The surface this nanobody covered combined hydrophobic side chains on beta strands, exposed backbone available for hydrogen bonding, a neighbouring helix and several charged residues. It belonged to a bacterial DUF1292 domain-containing protein. All structures and outcomes here were computed rather than measured, so they are plausible but unverified predictions.

Target sequence: MAKKSKEQSFALCIENKECEDLEKRKIYRVLPDDEATQEGYLRIVDDSGEDYLYPESYFVLVELPREAQDALQIAS

Starting nanobody: QLQLVESGGGLVQAGGSLRLSCTASGSAFLMGWFRQGPGKEREFVAVITVSNDRTYYVDSVKGRFTISRDNAKNTLYLQMNSLKSEDTAVYYCAALTSVDSSFDYWGKGTRVTVSS

A model of the two together, with the target as the first chain:
């Protein structure tokens, strides 16, 4: 396996109009989905632990190191 | 736990500049600034990643505001230039340290008033 990228995308929610399951000021894990991104969406793991598509304009993408990603995943 | 103390707010004329500071008692993954204008909800302004100082801004402040950190002083800054009346708000320092994925630590806020 090639050396892993140190950068992983997280999404800081800044807007939740008509998306009651999103919380503003919360950061969410982003799953890769090139088709969704091309259509203006992000695949987000919400609080249910399942992933859904949300408008990318609702978020600010933040790059975090792998260590932060692992800490965020371990909490469950 | 983590304590955040803001300073630097005040009254300034439109077109002016102001620098906010936030001293932190510990470390975080993300630190940032949010603001709450009169009759509005608290909104995102800027965040910085602590490990490598990458910065992200809301569109309305890009080119005017600069977020930065001094790691040795454990202090977060917001340099605000070309201030407008719509920038009037209470500015809050915030930090994300938890795997719960929320900004859970907040300062008490510092008021910025921009007069015309």
């Amino acid at each position: 396996m090639a050396k892993k990228s140190k950068e992983q995308s997280f999404a800081l929610c800044i807007e939740n109009k008509e998306c009651e399951d999103l919380e503003k000021r919360k950061i969410y894990r982003v799953l890769p989905d090139d088709e969704a991104t091309q259509e203006g969406y992000l695949r987000i793991v919400d609080d249910s632990g399942e992933d859904y598509l949300y408008p990318e304009s609702y978020f600010v993408l933040v790059e975090l190191p792998r260590e932060a990603q692992d800490a965020l995943q371990i909490a469950s | 736990q983590l304590q955040l103390v803001e300073s630097g707010g005040g009254l300034v004329q439109a077109g002016g500049s102001l620098r906010l500071s936030c001293t932190a008692s510990g470390s975080a993954f993300l630190m940032g600034w949010f603001r709450q204008g009169p009759g509005k909800e608290r909104e995102f302004v800027a965040v910085i990643t602590v490990s490598n100082d990458r910065t992200y801004y809301v569109d309305s402040v890009k080119g005017r505001f600069t977020i930065s950190r001094d790691n040795a002083k454990n202090t977060l800054y917001l340099q605000m230039n070309s201030l407008k009346s719509e920038d009037t708000a209470v500015y809050y320092c915030a930090a994300l340290t938890s795997v719960d994925s929320s900004f859970d630590y907040w300062g008490k806020g510092t008021r910025v008033t921009v007069s015309s």

Numbering runs sequentially along each chain, without an antibody scheme. At the start, binder Phe44 and Tyr56 covered the target's hydrophobic patch around Leu12 and Val60. Binder Phe34 and Trp106 lay against target Arg25, and binder Glu41 formed a salt bridge with target Lys24. Each candidate was compared with the parent sequence, meaning the best design up to that point.

R54N, in the binder's CDR2 loop, left predicted binding about the same. Arginine had formed a salt bridge with target Glu7, whereas the shorter, neutral asparagine only grazed target Glu63. That bridge was apparently worth little, as is common for charge pairs exposed to water. The swap was not kept.

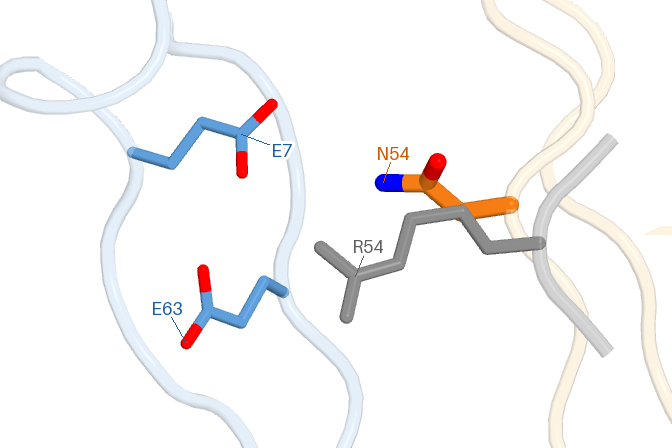
R54N with target Glu7 and Glu63, showing the old side chain in gray, the new one in orange and target residues in blue. Throughout, dashed lines are the polar contacts of just the one model drawn; the description keeps to bonds found in a majority of the models.

With F29L/V99E, in CDR1 and CDR3, the modelled interface improved greatly. Phe29 had lacked a stable partner, but leucine settled against Ala68 on the target helix. Glu99 gave up valine's contact with target Leu72, while binder Phe103 gained one with target Arg25. Leucine may have fitted the helix better, although neither swap was tested alone. Both entered the parent sequence.

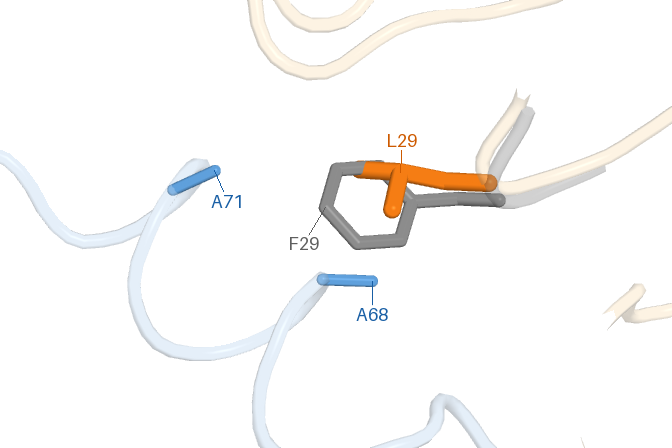
F29L beside target Ala68 and Ala71.

S51G, in CDR2, came out ahead in the prediction and was carried forward. Serine had only brushed target Pro65, and glycine made no lasting contact. Next door, however, binder Asn52 gained a hydrogen bond to the backbone of target Glu63. Glycine's backbone freedom may have let the loop reach that arrangement.

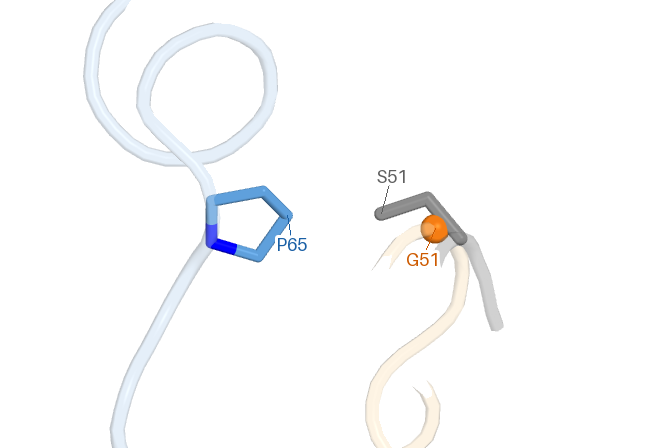
S51G near target Pro65.

The CDR3 swap S102D was predicted to impair binding and was dropped. Serine had sat loosely by target Glu23, Arg25 and Lys26. Aspartate contacted Lys26 but also brought its negative charge close to Glu23, so repulsion was a likely cost.

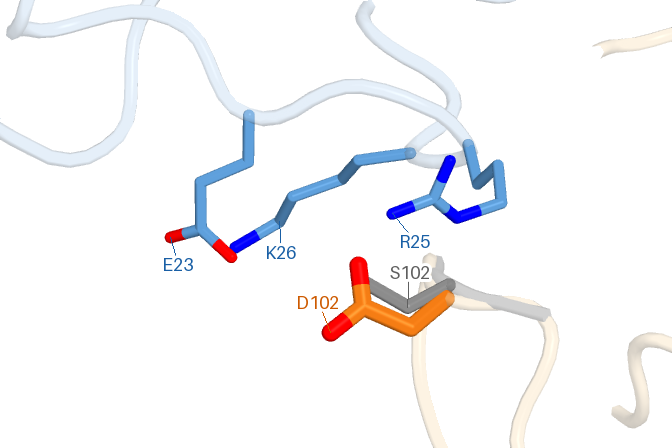
S102D with target Glu23, Arg25 and Lys26.

L30D/V47Y fell far behind in the prediction. In the parent sequence, binder Leu30 had rested on target Leu64, and framework Val47 had lightly touched target Leu12. The candidate could not be placed reliably on the target, leaving its contacts unknown. A charge in a hydrophobic spot, crowding by tyrosine, or both could have been responsible.

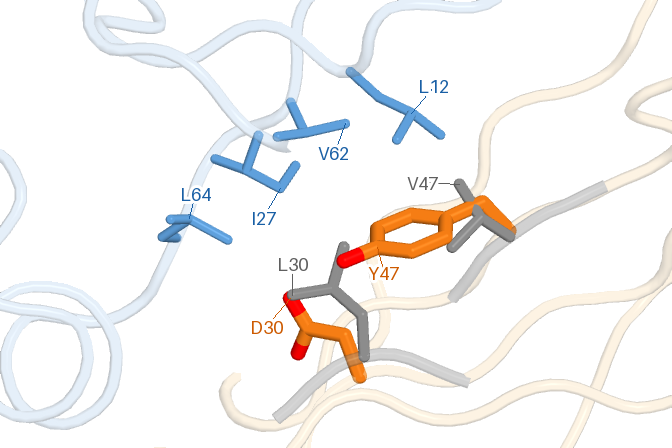
L30D/V47Y laid onto the earlier design's pose, with target Leu12, Ile27, Val62 and Leu64.

T49R/S102Y was expected to be a much weaker binder. Where Thr49 had made only light contact, arginine reached target Glu7 for a salt bridge, bonded to the Glu63 backbone and lay along Leu64 and Pro65. Binder Tyr102 leaned on target Lys26. Meanwhile, binder Asn52 lost its hydrogen bond and Leu29 lost target Ala71, suggesting that the new contacts displaced more useful ones.

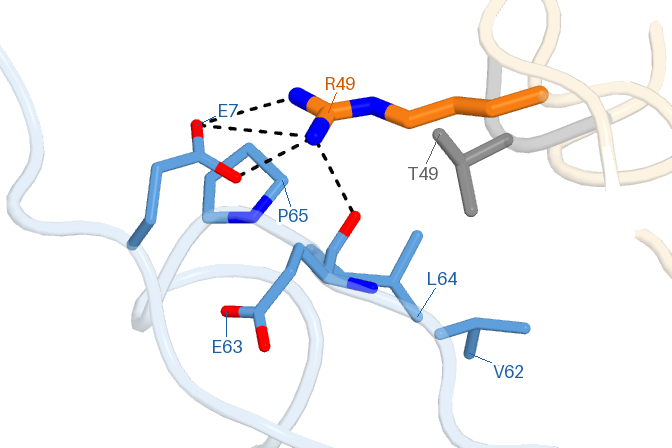
T49R with target Glu7, Glu63, Leu64 and Pro65.

The modelled interface deteriorated with N52R/Y56R/S101F. Both arginines forfeited their predecessors' hydrogen bonds to the target Glu63 backbone, though Arg56 found the backbone of target Leu61. Phe101 kept the backbone pairing with target Ile27 and reached the helix, where binder Leu29 lost Ala71 and Leu72. The ring may have competed with that leucine, but the three effects could not be separated.

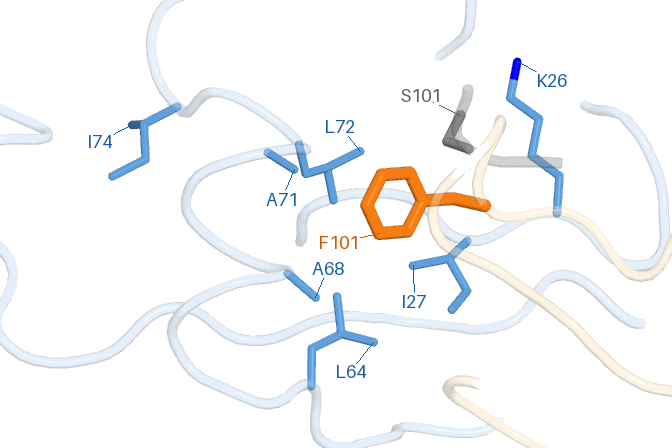
S101F with target Ile27, Leu64, Ala68, Ala71 and Leu72.

T97N/S98P/S101G, all in CDR3, was predicted to improve binding and became the parent sequence. Asn97 had no consistent partner. Pro98 traded serine's contact with target Ala71 for a backbone hydrogen bond with target Gln73, and Gly101 retained the backbone bond to target Ile27. Binder Leu30 shifted from target Leu64 to Ile27, and binder Val47 met target Leu12. Proline restricts a backbone while glycine permits unusual turns, so together they may have favored a better-fitting loop.

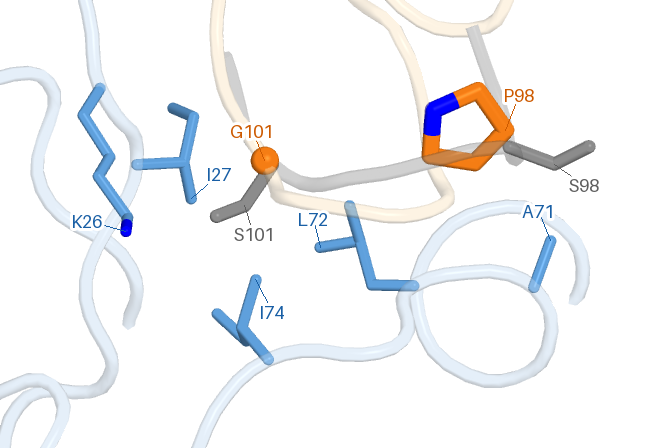
S101G and S98P with target Lys26, Ile27, Ala71, Leu72 and Ile74.

D53G/P98L/G101N came out behind in the prediction. Binder position 53 had no regular contact either way. Leu98 and Asn101 both engaged target Leu72, but the backbone bond to target Gln73 disappeared. Losing the loop shape allowed by proline and glycine may have outweighed the added contacts.

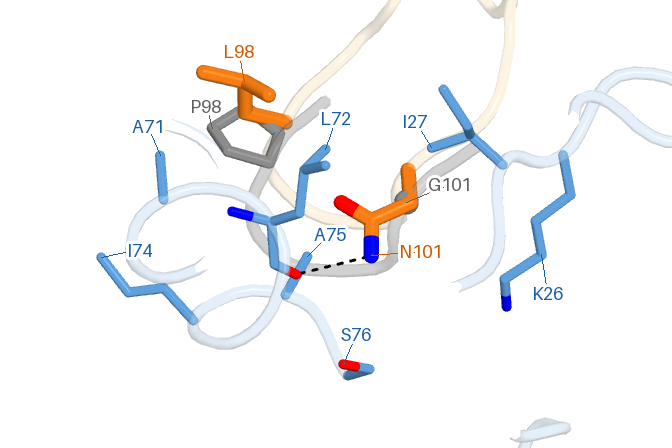
G101N and P98L with target Ile27, Ala71, Leu72 and Ile74.

G101S alone, restoring the original serine, gave what was expected to be a weaker binder. Serine kept the backbone bond to target Ile27 and added contact with that residue, yet binder Val47 lost target Leu12. This isolated glycine as the preferred residue in this loop, perhaps because even a small side chain altered how the binder sat.

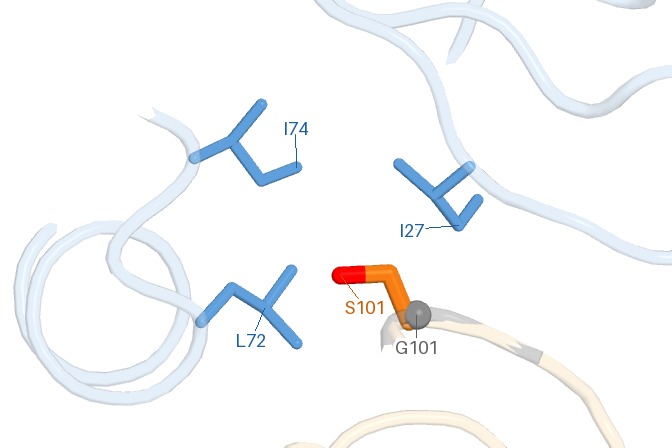
G101S with target Ile27, Leu72 and Ile74.

F103L, near the end of CDR3, was predicted to impair binding. Phenylalanine had spanned target Leu12 and Arg25. Leucine preserved the contact and backbone bond with Arg25 but no longer reached Leu12, and binder Leu30 and Leu96 both lost target Ile27. The broad ring seemed necessary to cover both partners at once.

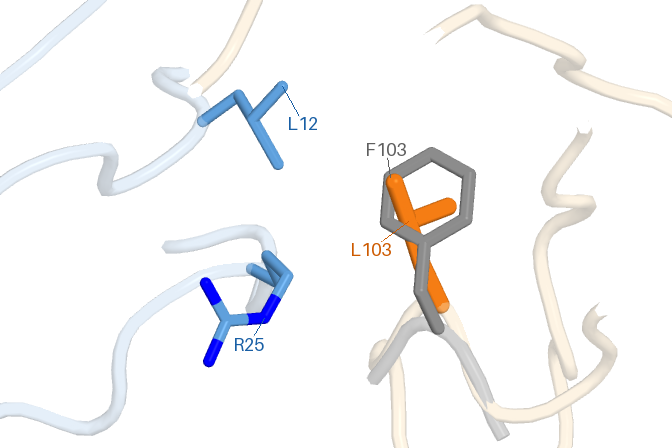
F103L with target Leu12 and Arg25.

Under T49M/D100G/S102G, the modelled interface deteriorated sharply. Methionine turned threonine's light touch into closer contact with target Val62, Leu64 and Pro65, while the glycines, like the residues they replaced, stayed peripheral. Binder Leu29, Leu30 and Val47 lost target Ala71, Ile27 and Leu12, respectively. Extra bulk at position 49 or an overly flexible CDR3 could have explained this.

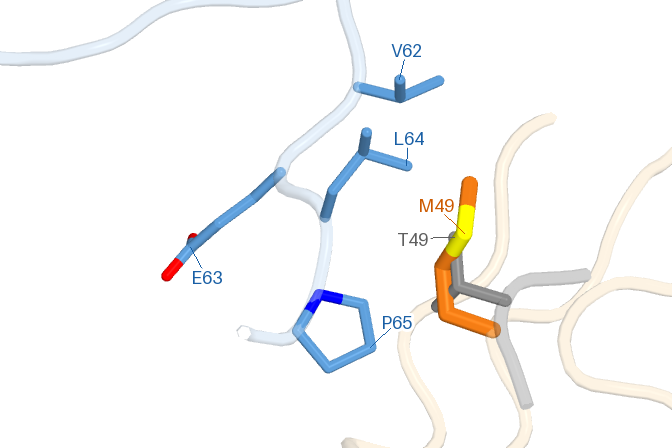
T49M with target Val62, Glu63, Leu64 and Pro65.

L29Y finished about level with the parent sequence in the prediction and was not adopted. Tyrosine held on to target Ala68 and Ala71 while exchanging Leu72 for Glu67. This face of the helix appeared to tolerate a larger side chain without rewarding it.

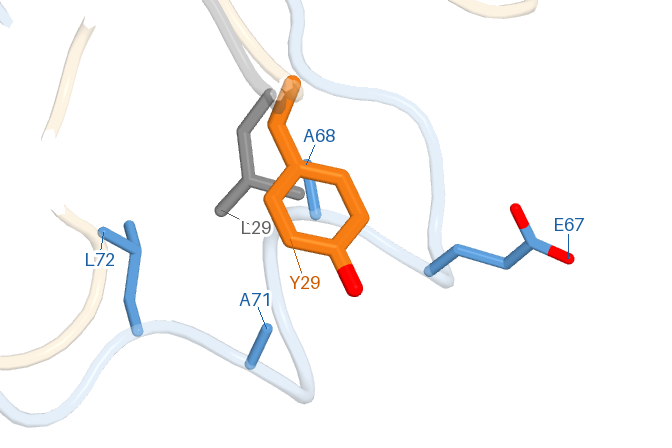
L29Y with target Glu67, Ala68, Ala71 and Leu72.

T49Q/F103M was predicted to impair binding severely. Gln49 added a hydrogen bond to the target Glu63 backbone. Met103 kept target Leu12 and the backbone bond to Arg25, but lost the ring's close contact with that arginine. Binder Leu29, Leu30 and Val47 also shed hydrophobic contacts, which the new hydrogen bond apparently could not offset.

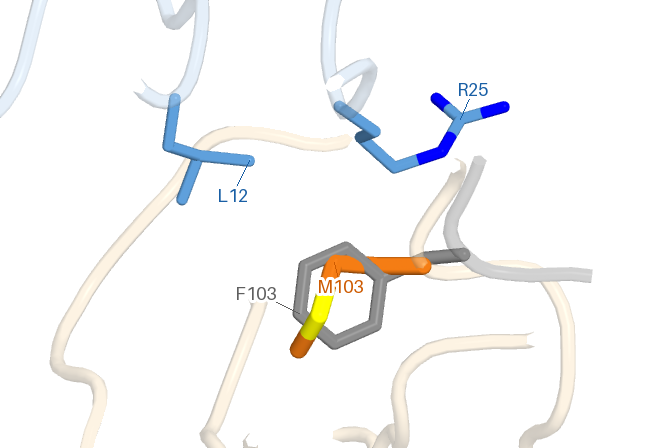
F103M with target Leu12 and Arg25.

T49V/D100T/S102A made no appreciable difference to predicted binding, so the parent sequence stayed. Valine, similar in size to threonine, nestled against target Leu64 and Pro65. Thr100 remained at the margin, and Ala102 met target Lys26. Compact replacements seemed acceptable at these binder positions, at least together.

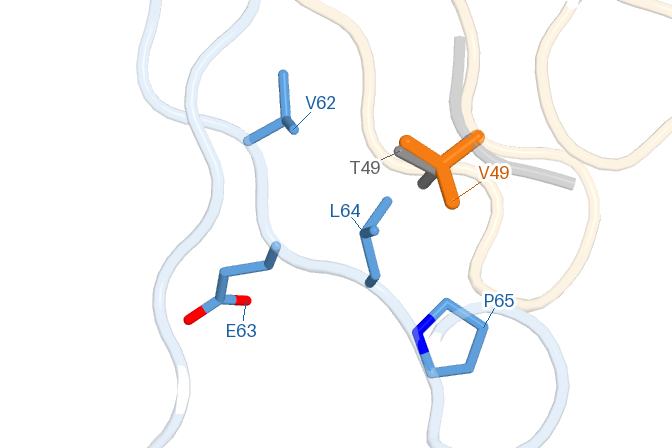
T49V with target Val62, Glu63, Leu64 and Pro65.

T49K/D100K/G101S came out far behind in the prediction. Like the earlier arginine, Lys49 bridged to target Glu7 and bonded to the Glu63 backbone, while binder Asn52 lost its own bond there. Lys100 put a positive charge near target Lys26, and Ser101 added a bond to the target Leu72 backbone. That serine had already been unfavorable alone, so the lysines could not take all the blame.

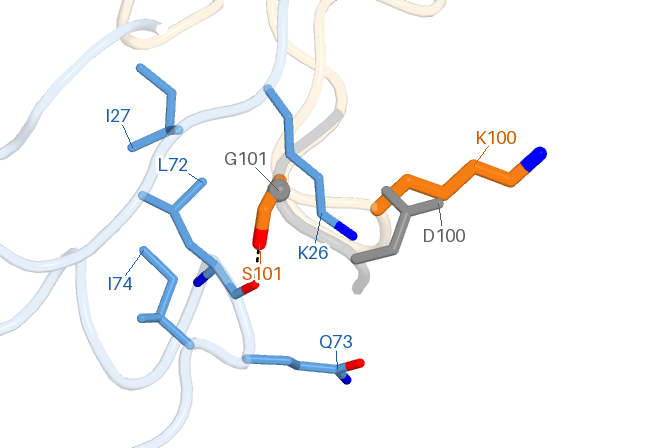
G101S and D100K with target Lys26, Ile27, Leu72, Gln73 and Ile74.

G51F/E99M/F103M was expected to be a weaker binder. At two previously marginal positions, Phe51 reached target Glu7 and Pro65, and Met99 lay against target Gln73. However, binder Asn52 lost its hydrogen bond, and Met103 this time held target Arg25 but lost Leu12. Those losses plausibly outweighed the gains at the rim.

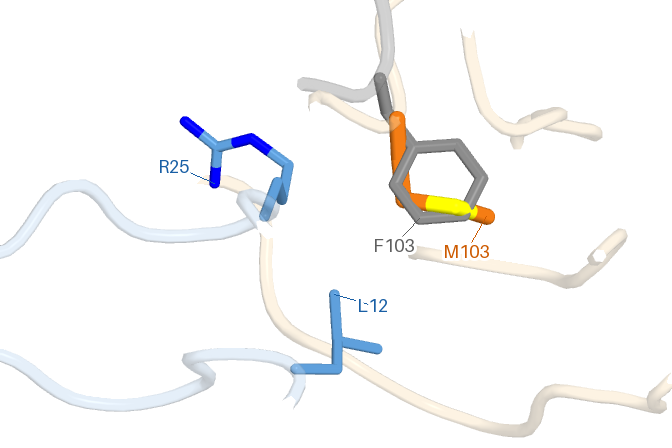
F103M beside target Leu12 and Arg25.

The best design overall carried F29L/S51G/T97N/S98P/V99E/S101G. It came out far ahead of the start in the prediction, with a confidently modelled interface.

Final sequence: QLQLVESGGGLVQAGGSLRLSCTASGSALLMGWFRQGPGKEREFVAVITVGNDRTYYVDSVKGRFTISRDNAKNTLYLQMNSLKSEDTAVYYCAALNPEDGSFDYWGKGTRVTVSS

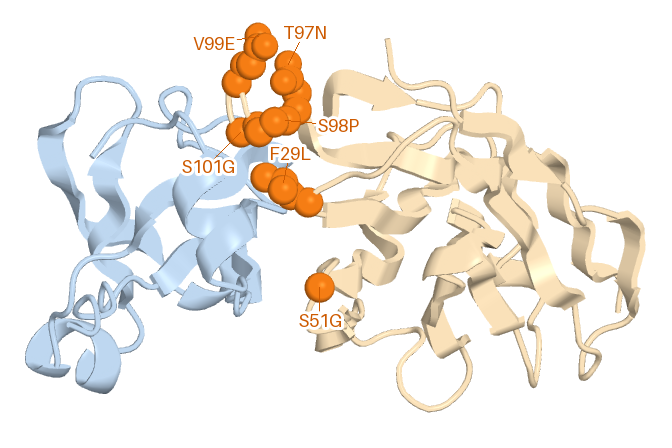
The final complex, with the target in pale blue, the binder in pale orange and side chains that differ from the start as orange spheres.

For this target, the predictions favored an aromatic core, with binder Phe103 spanning target Leu12 and Arg25, which neither leucine nor methionine managed. Binder Phe44, Val47 and Tyr56 covered the hydrophobic strands, Phe34 and Trp106 met target Arg25, and Glu41 paired with target Lys24, although none of these was tested individually. Binder Leu30 and Leu96 covered target Ile27, and leucine or tyrosine at position 29 suited the helix.

In the binder's loops, the predictions favored access to the target's backbone: Gly51 beside an Asn52 bonded to target Glu63, Pro98 paired with target Gln73, and Gly101 paired with target Ile27. Position 49 fared best with compact threonine or valine, since every candidate with a longer residue there fell far behind, though always alongside other swaps. The predictions also argued against aspartate at 102, a side chain at 101 in the final loop, and the L30D/V47Y pair. Gaining a salt bridge to target Glu7 never accompanied a predicted improvement.